# Designing a minibinder for a DUF5064 family protein

This site on a DUF5064 family protein posed a problem of mixed chemistry. Its strands and helices presented aromatic and aliphatic side chains, bordered by charged groups and polar loops. A binder had to cover the nonpolar surface without leaving polar groups buried and unpaired.

Target sequence: MYEPGHLHITHVALQPSEVSYDIHLRYEVNEDPKEGTSMHFTMQGQINDKPFEEQFQLTRDLAFNFAHDASRIAIRHGLPNSASLPIAQHKDYDRIFADIRDKLHAKPGDPVKPEHLE

Starting binder, 94 residues: SKKKKKKILKLARKLLRIIKKKIKESGDDEEAEKEIEMAEDIVDLLIKQIKNSKDVSSVARLLIFILIIFGLPNNDEVGEEIVDIFFEILAILN

A model of the two together, with the target as the first chain:
């Protein structure tokens, strides 16, 4: 289940070979007068009854460029398709990466720092 | 650290091999080839970001982000390997 700023994925194993998980991924913009804009991520939950909690941040440019590049990859390969792997189910990909770029106040045509310019 | 960066890059490449194996086991048609190309592009993006980043810890956690939303949900045969990679990355980061 996805809503802006929050992805919640859950699965209860029906067979011994399956993996159970209950995971929350949250992200929000942090604005610091000295440090500038960053995006903060919180990842917490459990996988097969093993809990985890991680927090990290990315600078505005890193978060924006990652979300932009990921969106372009999803678009290049088309819309929702196979159910065989979630990586090909890019409905939530597009929503997450578009929301990340929107929360970072990116506009169409904003400069993207291509890897080859540096 | 350079040692942690090298380990995380190895895990990203391992993730790609696992994903390709699963796609090929599901079928060998044109749609499977497109899924492989997309997986290659995503993992290549992550590898490039890790190699170029001064903050390896934060970029490695993007790999965990990808594992969470794209790797885990379809997990019958490869799910345990993906879970192992997930916790191995966490162990490296701690």
């Amino acid at each position: 289940m996805y809503e802006p700023g929050h992805l919640h994925i859950t699965h209860v194993a029906l067979q011994p070979s399956e993996v159970s998980y209950d995971i929350h991924l949250r992200y929000e913009v942090n604005e610091d007068p000295k440090e500038g804009t960053s995006m903060h991520f919180t990842m917490q939950g459990q996988i097969n009854d093993k809990p985890f909690e991680e927090q990290f941040q990315l600078t505005r440019d890193l978060a924006f460029n990652f979300a932009h590049d990921a969106s372009r990859i999803a678009i290049r390969h088309g819309l929702p398709n196979s159910a065989s792997l979630p990586i090909a189910q890019h409905k939530d990909y597009d929503r997450i990466f578009a929301d990340i770029r929107d929360k970072l106040h990116a506009k169409p045509g904003d400069p993207v720092k291509p890897e080859h310019l540096e | 650290s350079k040692k942690k960066k090298k380990k995380i890059l190895k895990l990203a490449r391992k993730l790609l091999r696992i994903i390709k194996k699963k796609i090929k086991e599901s079928g060998d048609d044109e749609e499977a080839e497109k899924e492989i190309e997309m997986a290659e592009d995503i993992v290549d993006l992550l590898i490039k970001q890790i190699k170029n980043s001064k903050d390896v810890s934060s970029v490695a956690r993007l790999l965990i982000f990808i594992l969470i939303i794209f790797g885990l949900p379809n997990n019958d045969e490869v799910g345990e390997e993906i879970v192992d990679i997930f916790f191995e990355i966490l162990a490296i980061l701690n």

All structures and effects on binding described here came from computation, not from experiment.

At the start, binder helix 3 lay against target L25, M43 and F56. Helix 2 covered target F66 and I73, and helix 4 covered target I47 and F52. Every substitution was made in the binder, and each design was built on and compared with the best so far, called the reference.

## Design 1: R61M and F86D

With R61M and F86D, predicted affinity fell sharply. Binder R61 had formed a salt bridge with target E54, while F86 had rested against target I47 and F52. The variant could not be placed reliably, so its contacts were unknown. Losing the ion pair or putting a charge on nonpolar surface could each have been costly.

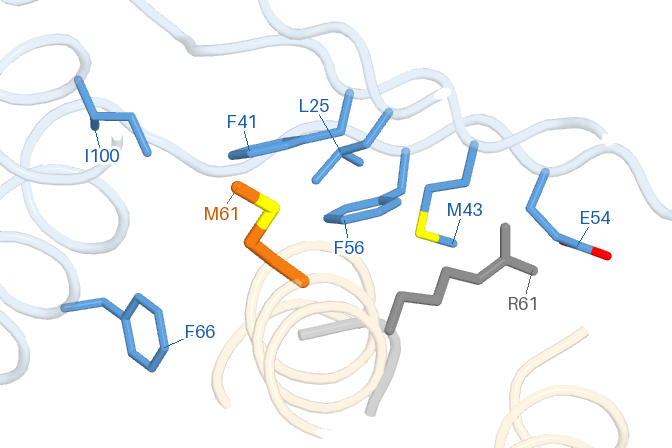
R61M is overlaid on the earlier pose near target E54 and F56, with the old side chain gray, the new one orange and target residues blue. The close-ups each come from a single predicted structure, whose polar contacts are dashed; some don't hold up in repeat predictions, and the text doesn't count them.

## Design 2: I69M and L90K

Together, I69M and L90K raised predicted affinity. Binder residue 69 exchanged its contact with target L7 for L25 and Y93. Lysine at 90 kept leucine's packing against target F52 and E54 and added a salt bridge to the latter, its hydrocarbon stem and charged tip apparently serving separate roles. This design became the reference.

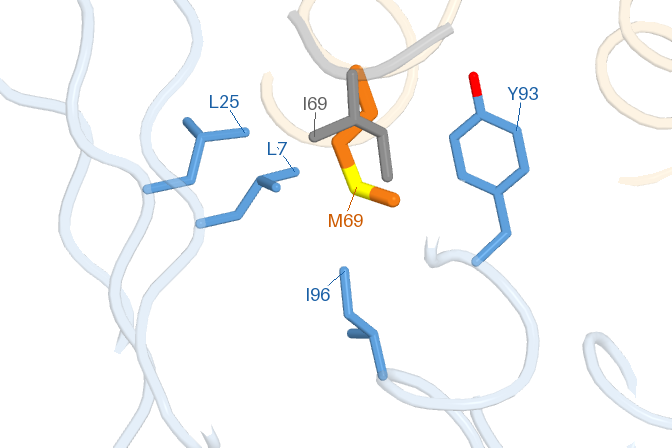
I69M is shown with target L7, L25, Y93 and I96.

## Design 3: I64M, F65W and E80Q

The combination of I64M, F65W and E80Q was expected to enhance affinity. Binder W65 kept phenylalanine's contacts, reached target Y27 and hydrogen-bonded to the target T42 backbone, a bond unavailable to a phenyl ring. Binder Q80 gained hydrogen bonds to target N48 and the S17 and E18 backbone, while M64 kept target M43 but lost F52. Their separate contributions were unresolved, and all three were carried forward.

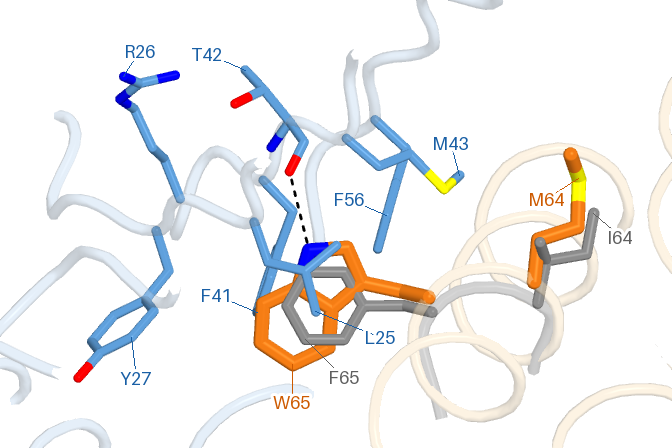
F65W and I64M are shown with target Y27, T42, M43 and F56.

## Design 4: R61A and I66L

R61A with I66L made the design far less likely to bind, by the model. Alanine could not retain the salt bridge to target E54, leucine lost isoleucine's contact with target F66, and the binder shifted position. As in design 1, this suggested an anchoring role for arginine, although it was never replaced alone.

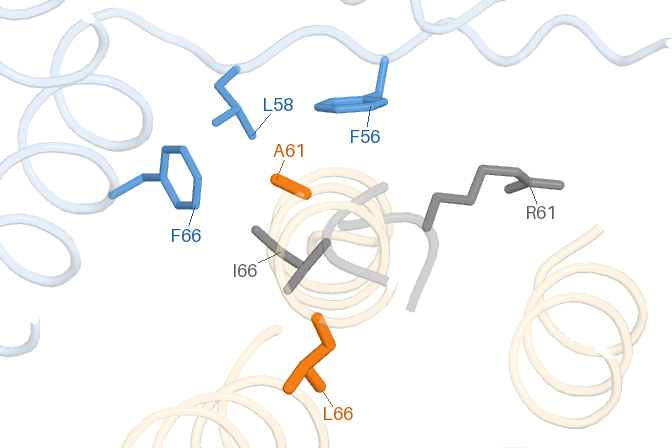
R61A and I66L appear near target F56, L58 and F66, with the old binder overlaid on the new pose.

## Design 5: A60G and D76P

Introducing A60G and D76P increased predicted affinity. Binder D76 had only grazed target S17, whereas proline settled against target E18. Proline may have stiffened the binder loop while removing an acid near that glutamate. Binder position 60 made no lasting target contact in either form, so contacts did not explain its role. Both substitutions entered the reference.

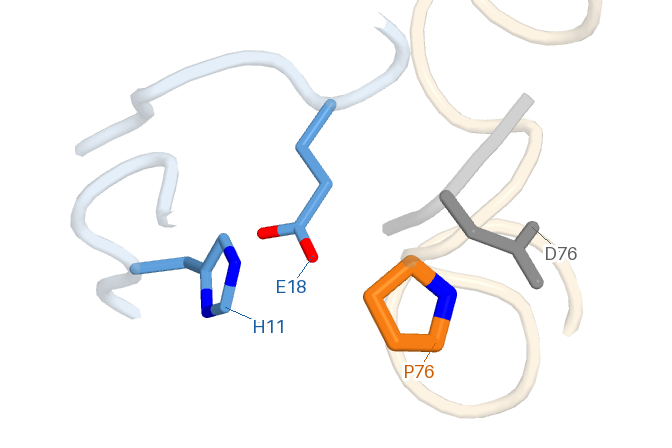
D76P is shown with target H11 and E18.

## Design 6: W65F, G79A and K90L

When W65F, G79A and K90L were combined, predicted affinity fell. The two reversions gave up contacts with target Y27 and I96, the T42 hydrogen bond and the E54 salt bridge. Alanine at binder 79 touched target V19 but lost glycine's backbone bond to target S17. Each substitution thus removed a polar interaction, and any could have contributed.

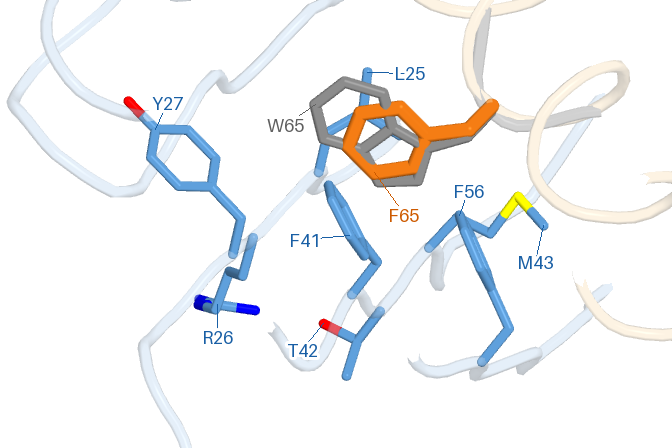
W65F is shown among target L25, Y27, F41 and T42.

## Design 7: M38L and K90R

M38L and K90R left predicted affinity about level, and the reference stood. Arginine preserved the salt bridge to target E54, suggesting that either positive side chain could serve. Leucine kept target H77 but lost methionine's contacts with target I73 and H90, with no evident net cost.

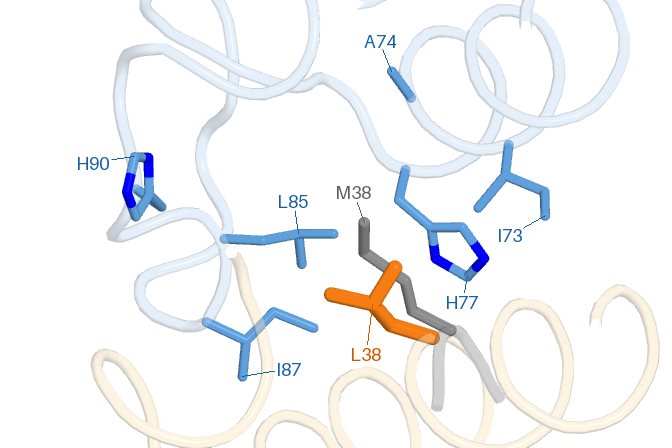
M38L is shown beside target I73, H77 and H90.

## Design 8: N74Y and F87Y

The pair N74Y and F87Y was expected to reduce affinity. Binder Y74 reached target P80 and Y93 and hydrogen-bonded to target H90. However, Y87 only brushed target I47 and K50, where phenylalanine had packed, and binder L46 and Q49 left target F66. Gains at one edge apparently failed to offset looser packing elsewhere.

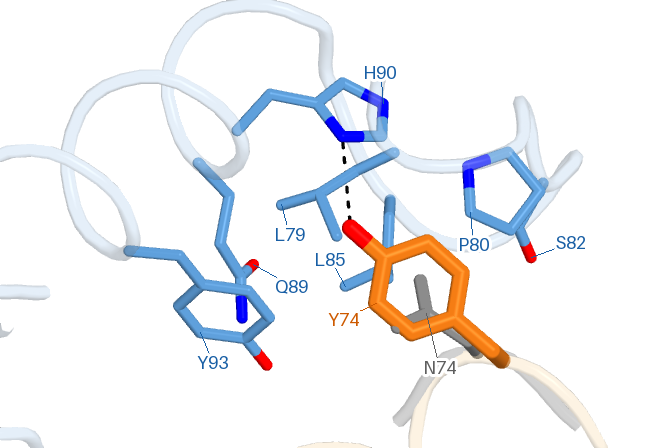
N74Y is shown with target P80, L85, H90 and Y93.

## Design 9: E35D and M64E

With E35D and M64E, predicted affinity dropped steeply. Binder M64 had lain against target M43 and E54, and glutamate replaced that packing with a negative charge close to target E54. Repulsion was the likelier cause, since binder D35 merely firmed up a marginal contact with target L85.

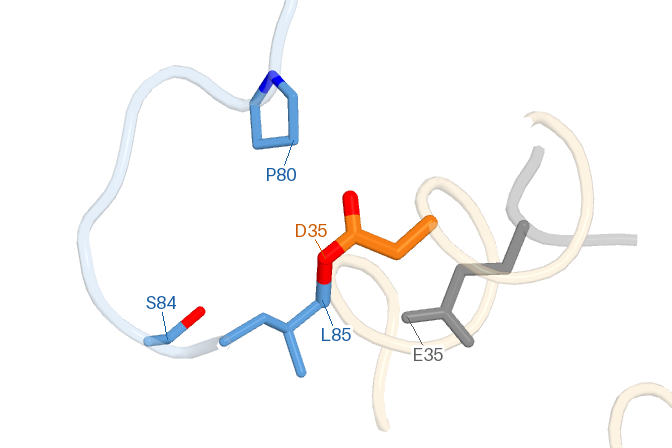
E35D is shown near target P80, S84 and L85.

## Design 10: D41E, W65Y and E77L

The design carrying D41E, W65Y and E77L was much less likely to bind, by the model. Tyrosine hydrogen-bonded to the backbone of target R26 instead of T42 and lost target Y27 and I96. Binder residue 77 lost its backbone bond to target S17. Binder E41 kept aspartate's links to target R76 and H77, but nearby binder L45 and Q49 lost packing, so the penalty may have had several sources.

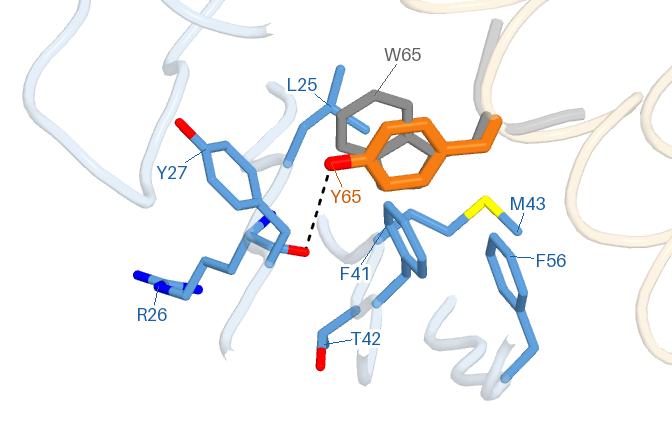
W65Y is shown with target R26, Y27, T42 and F56.

## Design 11: E37A and Q80M

E37A and Q80M had little effect on predicted affinity and were not kept. Binder residue 37 remained at the fringe of target H77. In the reference, binder Q80 now held target S17 through its backbone and leaned on target V19. Methionine did both, suggesting that the side-chain amide was dispensable.

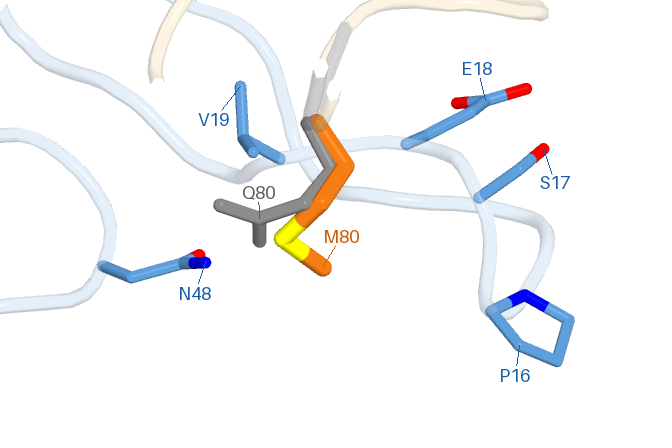
Q80M is shown beside target S17, V19 and N48.

## Design 12: N74I, E77D and Q80K

Combining N74I, E77D and Q80K lowered predicted affinity. Isoleucine lost asparagine's contacts with target L85 and Q89, and binder residue 77 lost its bond to target S17. Lysine bonded to the target P16 backbone, while binder P76 left target E18. The fit around the binder loop appeared to have been disturbed.

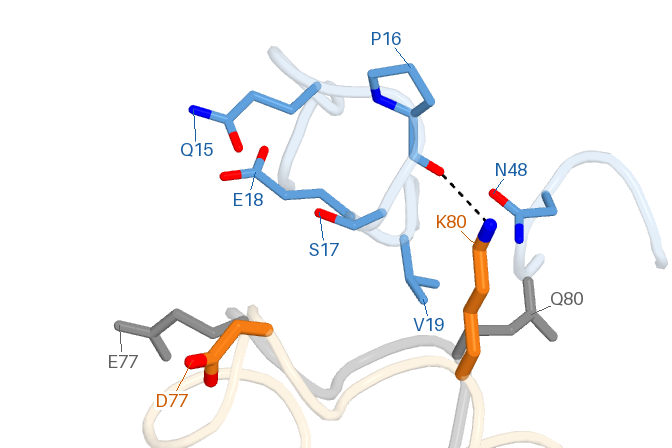
Q80K and E77D are shown along target P16, S17, E18 and V19.

## Design 13: L45F, P76L and F87L

L45F, P76L and F87L made binding less likely in the model. Binder F45, although larger than leucine, kept only target F66 and D69 and lost A70 and I73, which suggested a poorer match in shape. Binder residue 76 traded target E18 for H11, and L87 no longer reached target I47 or K50.

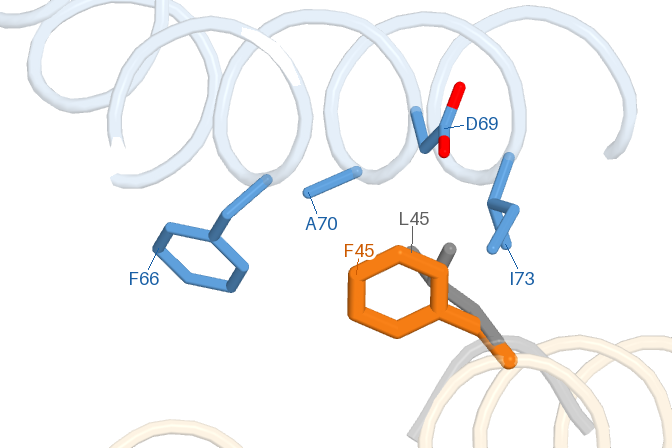
L45F is shown against target F66, D69, A70 and I73.

## Design 14: E35Y and E37Y

After E35Y and E37Y, predicted affinity was essentially unchanged, and the reference was retained. Binder Y35 gained packing with target L79, I87 and H90 and a bond to the I87 backbone, while Y37 still only skimmed target H77. Other helix 2 contacts were both gained and lost, so the changes may have cancelled.

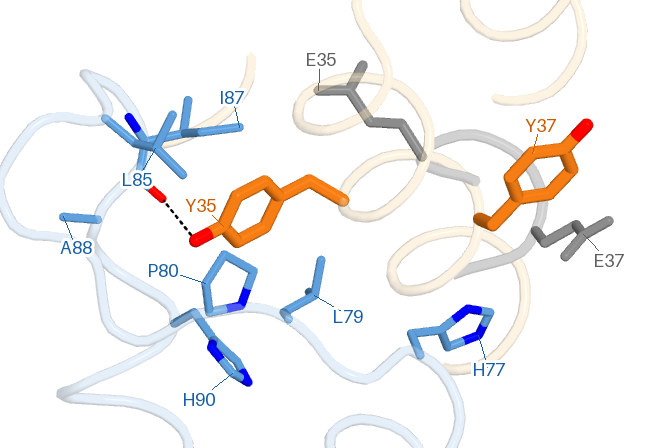
E35Y and E37Y are shown with target H77, L79, I87 and H90.

## Design 15: D41Q, Q49N and P73F

Together, D41Q, Q49N and P73F were expected to reduce affinity. Binder Q41 hydrogen-bonded to target R76 and H77 but, being neutral, gave up the salt bridge. The shorter N49 scarcely reached target F66. These losses may have outweighed the new packing of binder F73 against target V19, Y21 and I47.

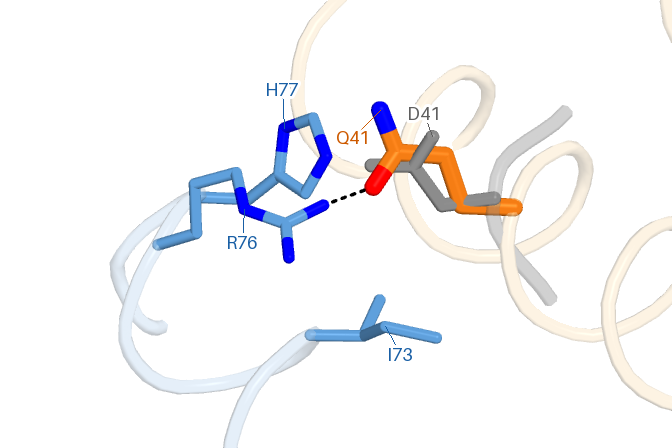
D41Q is shown with target I73, R76 and H77.

## Design 16: Q49M, M69L and V83A

With Q49M, M69L and V83A, the model found binding about as likely as before, and the reference stayed. Binder L69 matched methionine's contacts with target L25, Y93, I96 and F97. Binder M49 added target L62 while A83 lost target I47, possibly an even trade.

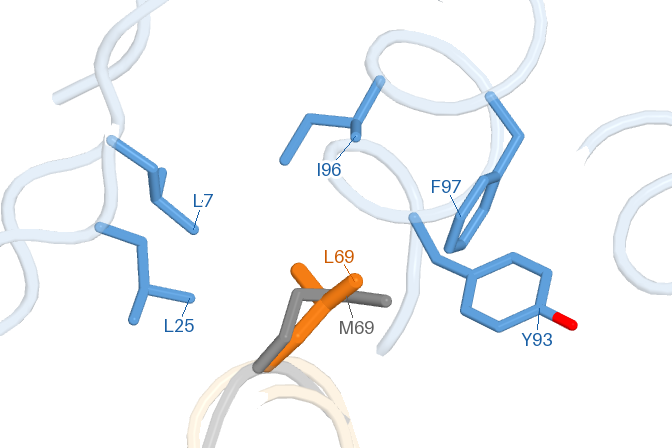
M69L is shown among target L25, Y93, I96 and F97.

## The final design

Design 5 was the best overall, with predicted affinity far above that of the starting binder. It carried A60G, I64M, F65W, I69M, D76P, E80Q and L90K.

Final sequence: SKKKKKKILKLARKLLRIIKKKIKESGDDEEAEKEIEMAEDIVDLLIKQIKNSKDVSSVGRLLMWILIMFGLPNNPEVGQEIVDIFFEIKAILN

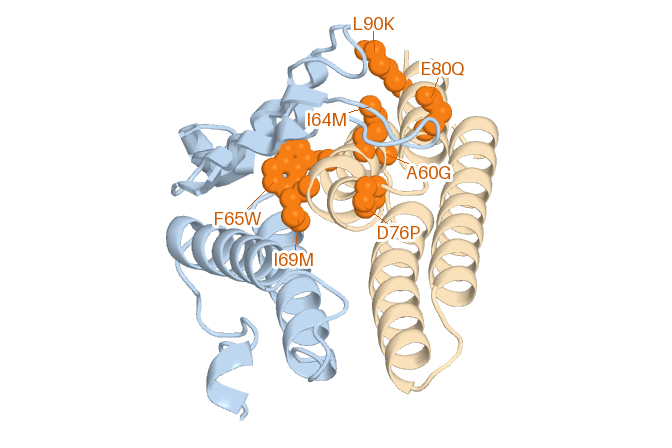
The final complex is shown with the target pale blue, the binder pale orange and side chains that differ from the start as orange spheres.

## What this target wanted from a binder

Because substitutions always came in groups, preferences at single positions remained inferences. On binder helix 3, the predictions favored tryptophan at 65, which combined broad packing on the target strands with a hydrogen bond to their backbone. Nonpolar side chains flanked it: methionine at 64, and methionine or leucine at 69. Binder L45 fitted the target helix, and F86 and F87 covered the patch around target I47 and F52.

Around this core, the predictions favored complementary charges, with binder R61 and lysine or arginine at 90 facing target E54, and binder D41 facing target R76. They also favored proline at binder 76 and intact backbone bonds from binder 77, 79 and 80 to target S17. Binder positions 37 and 38 appeared more tolerant.

By the model, the changes to avoid were removing binder R61, shrinking W65, replacing F87, and placing acids at binder 64 or 86. Larger side chains at the rim brought no predicted benefit when existing contacts were lost alongside them.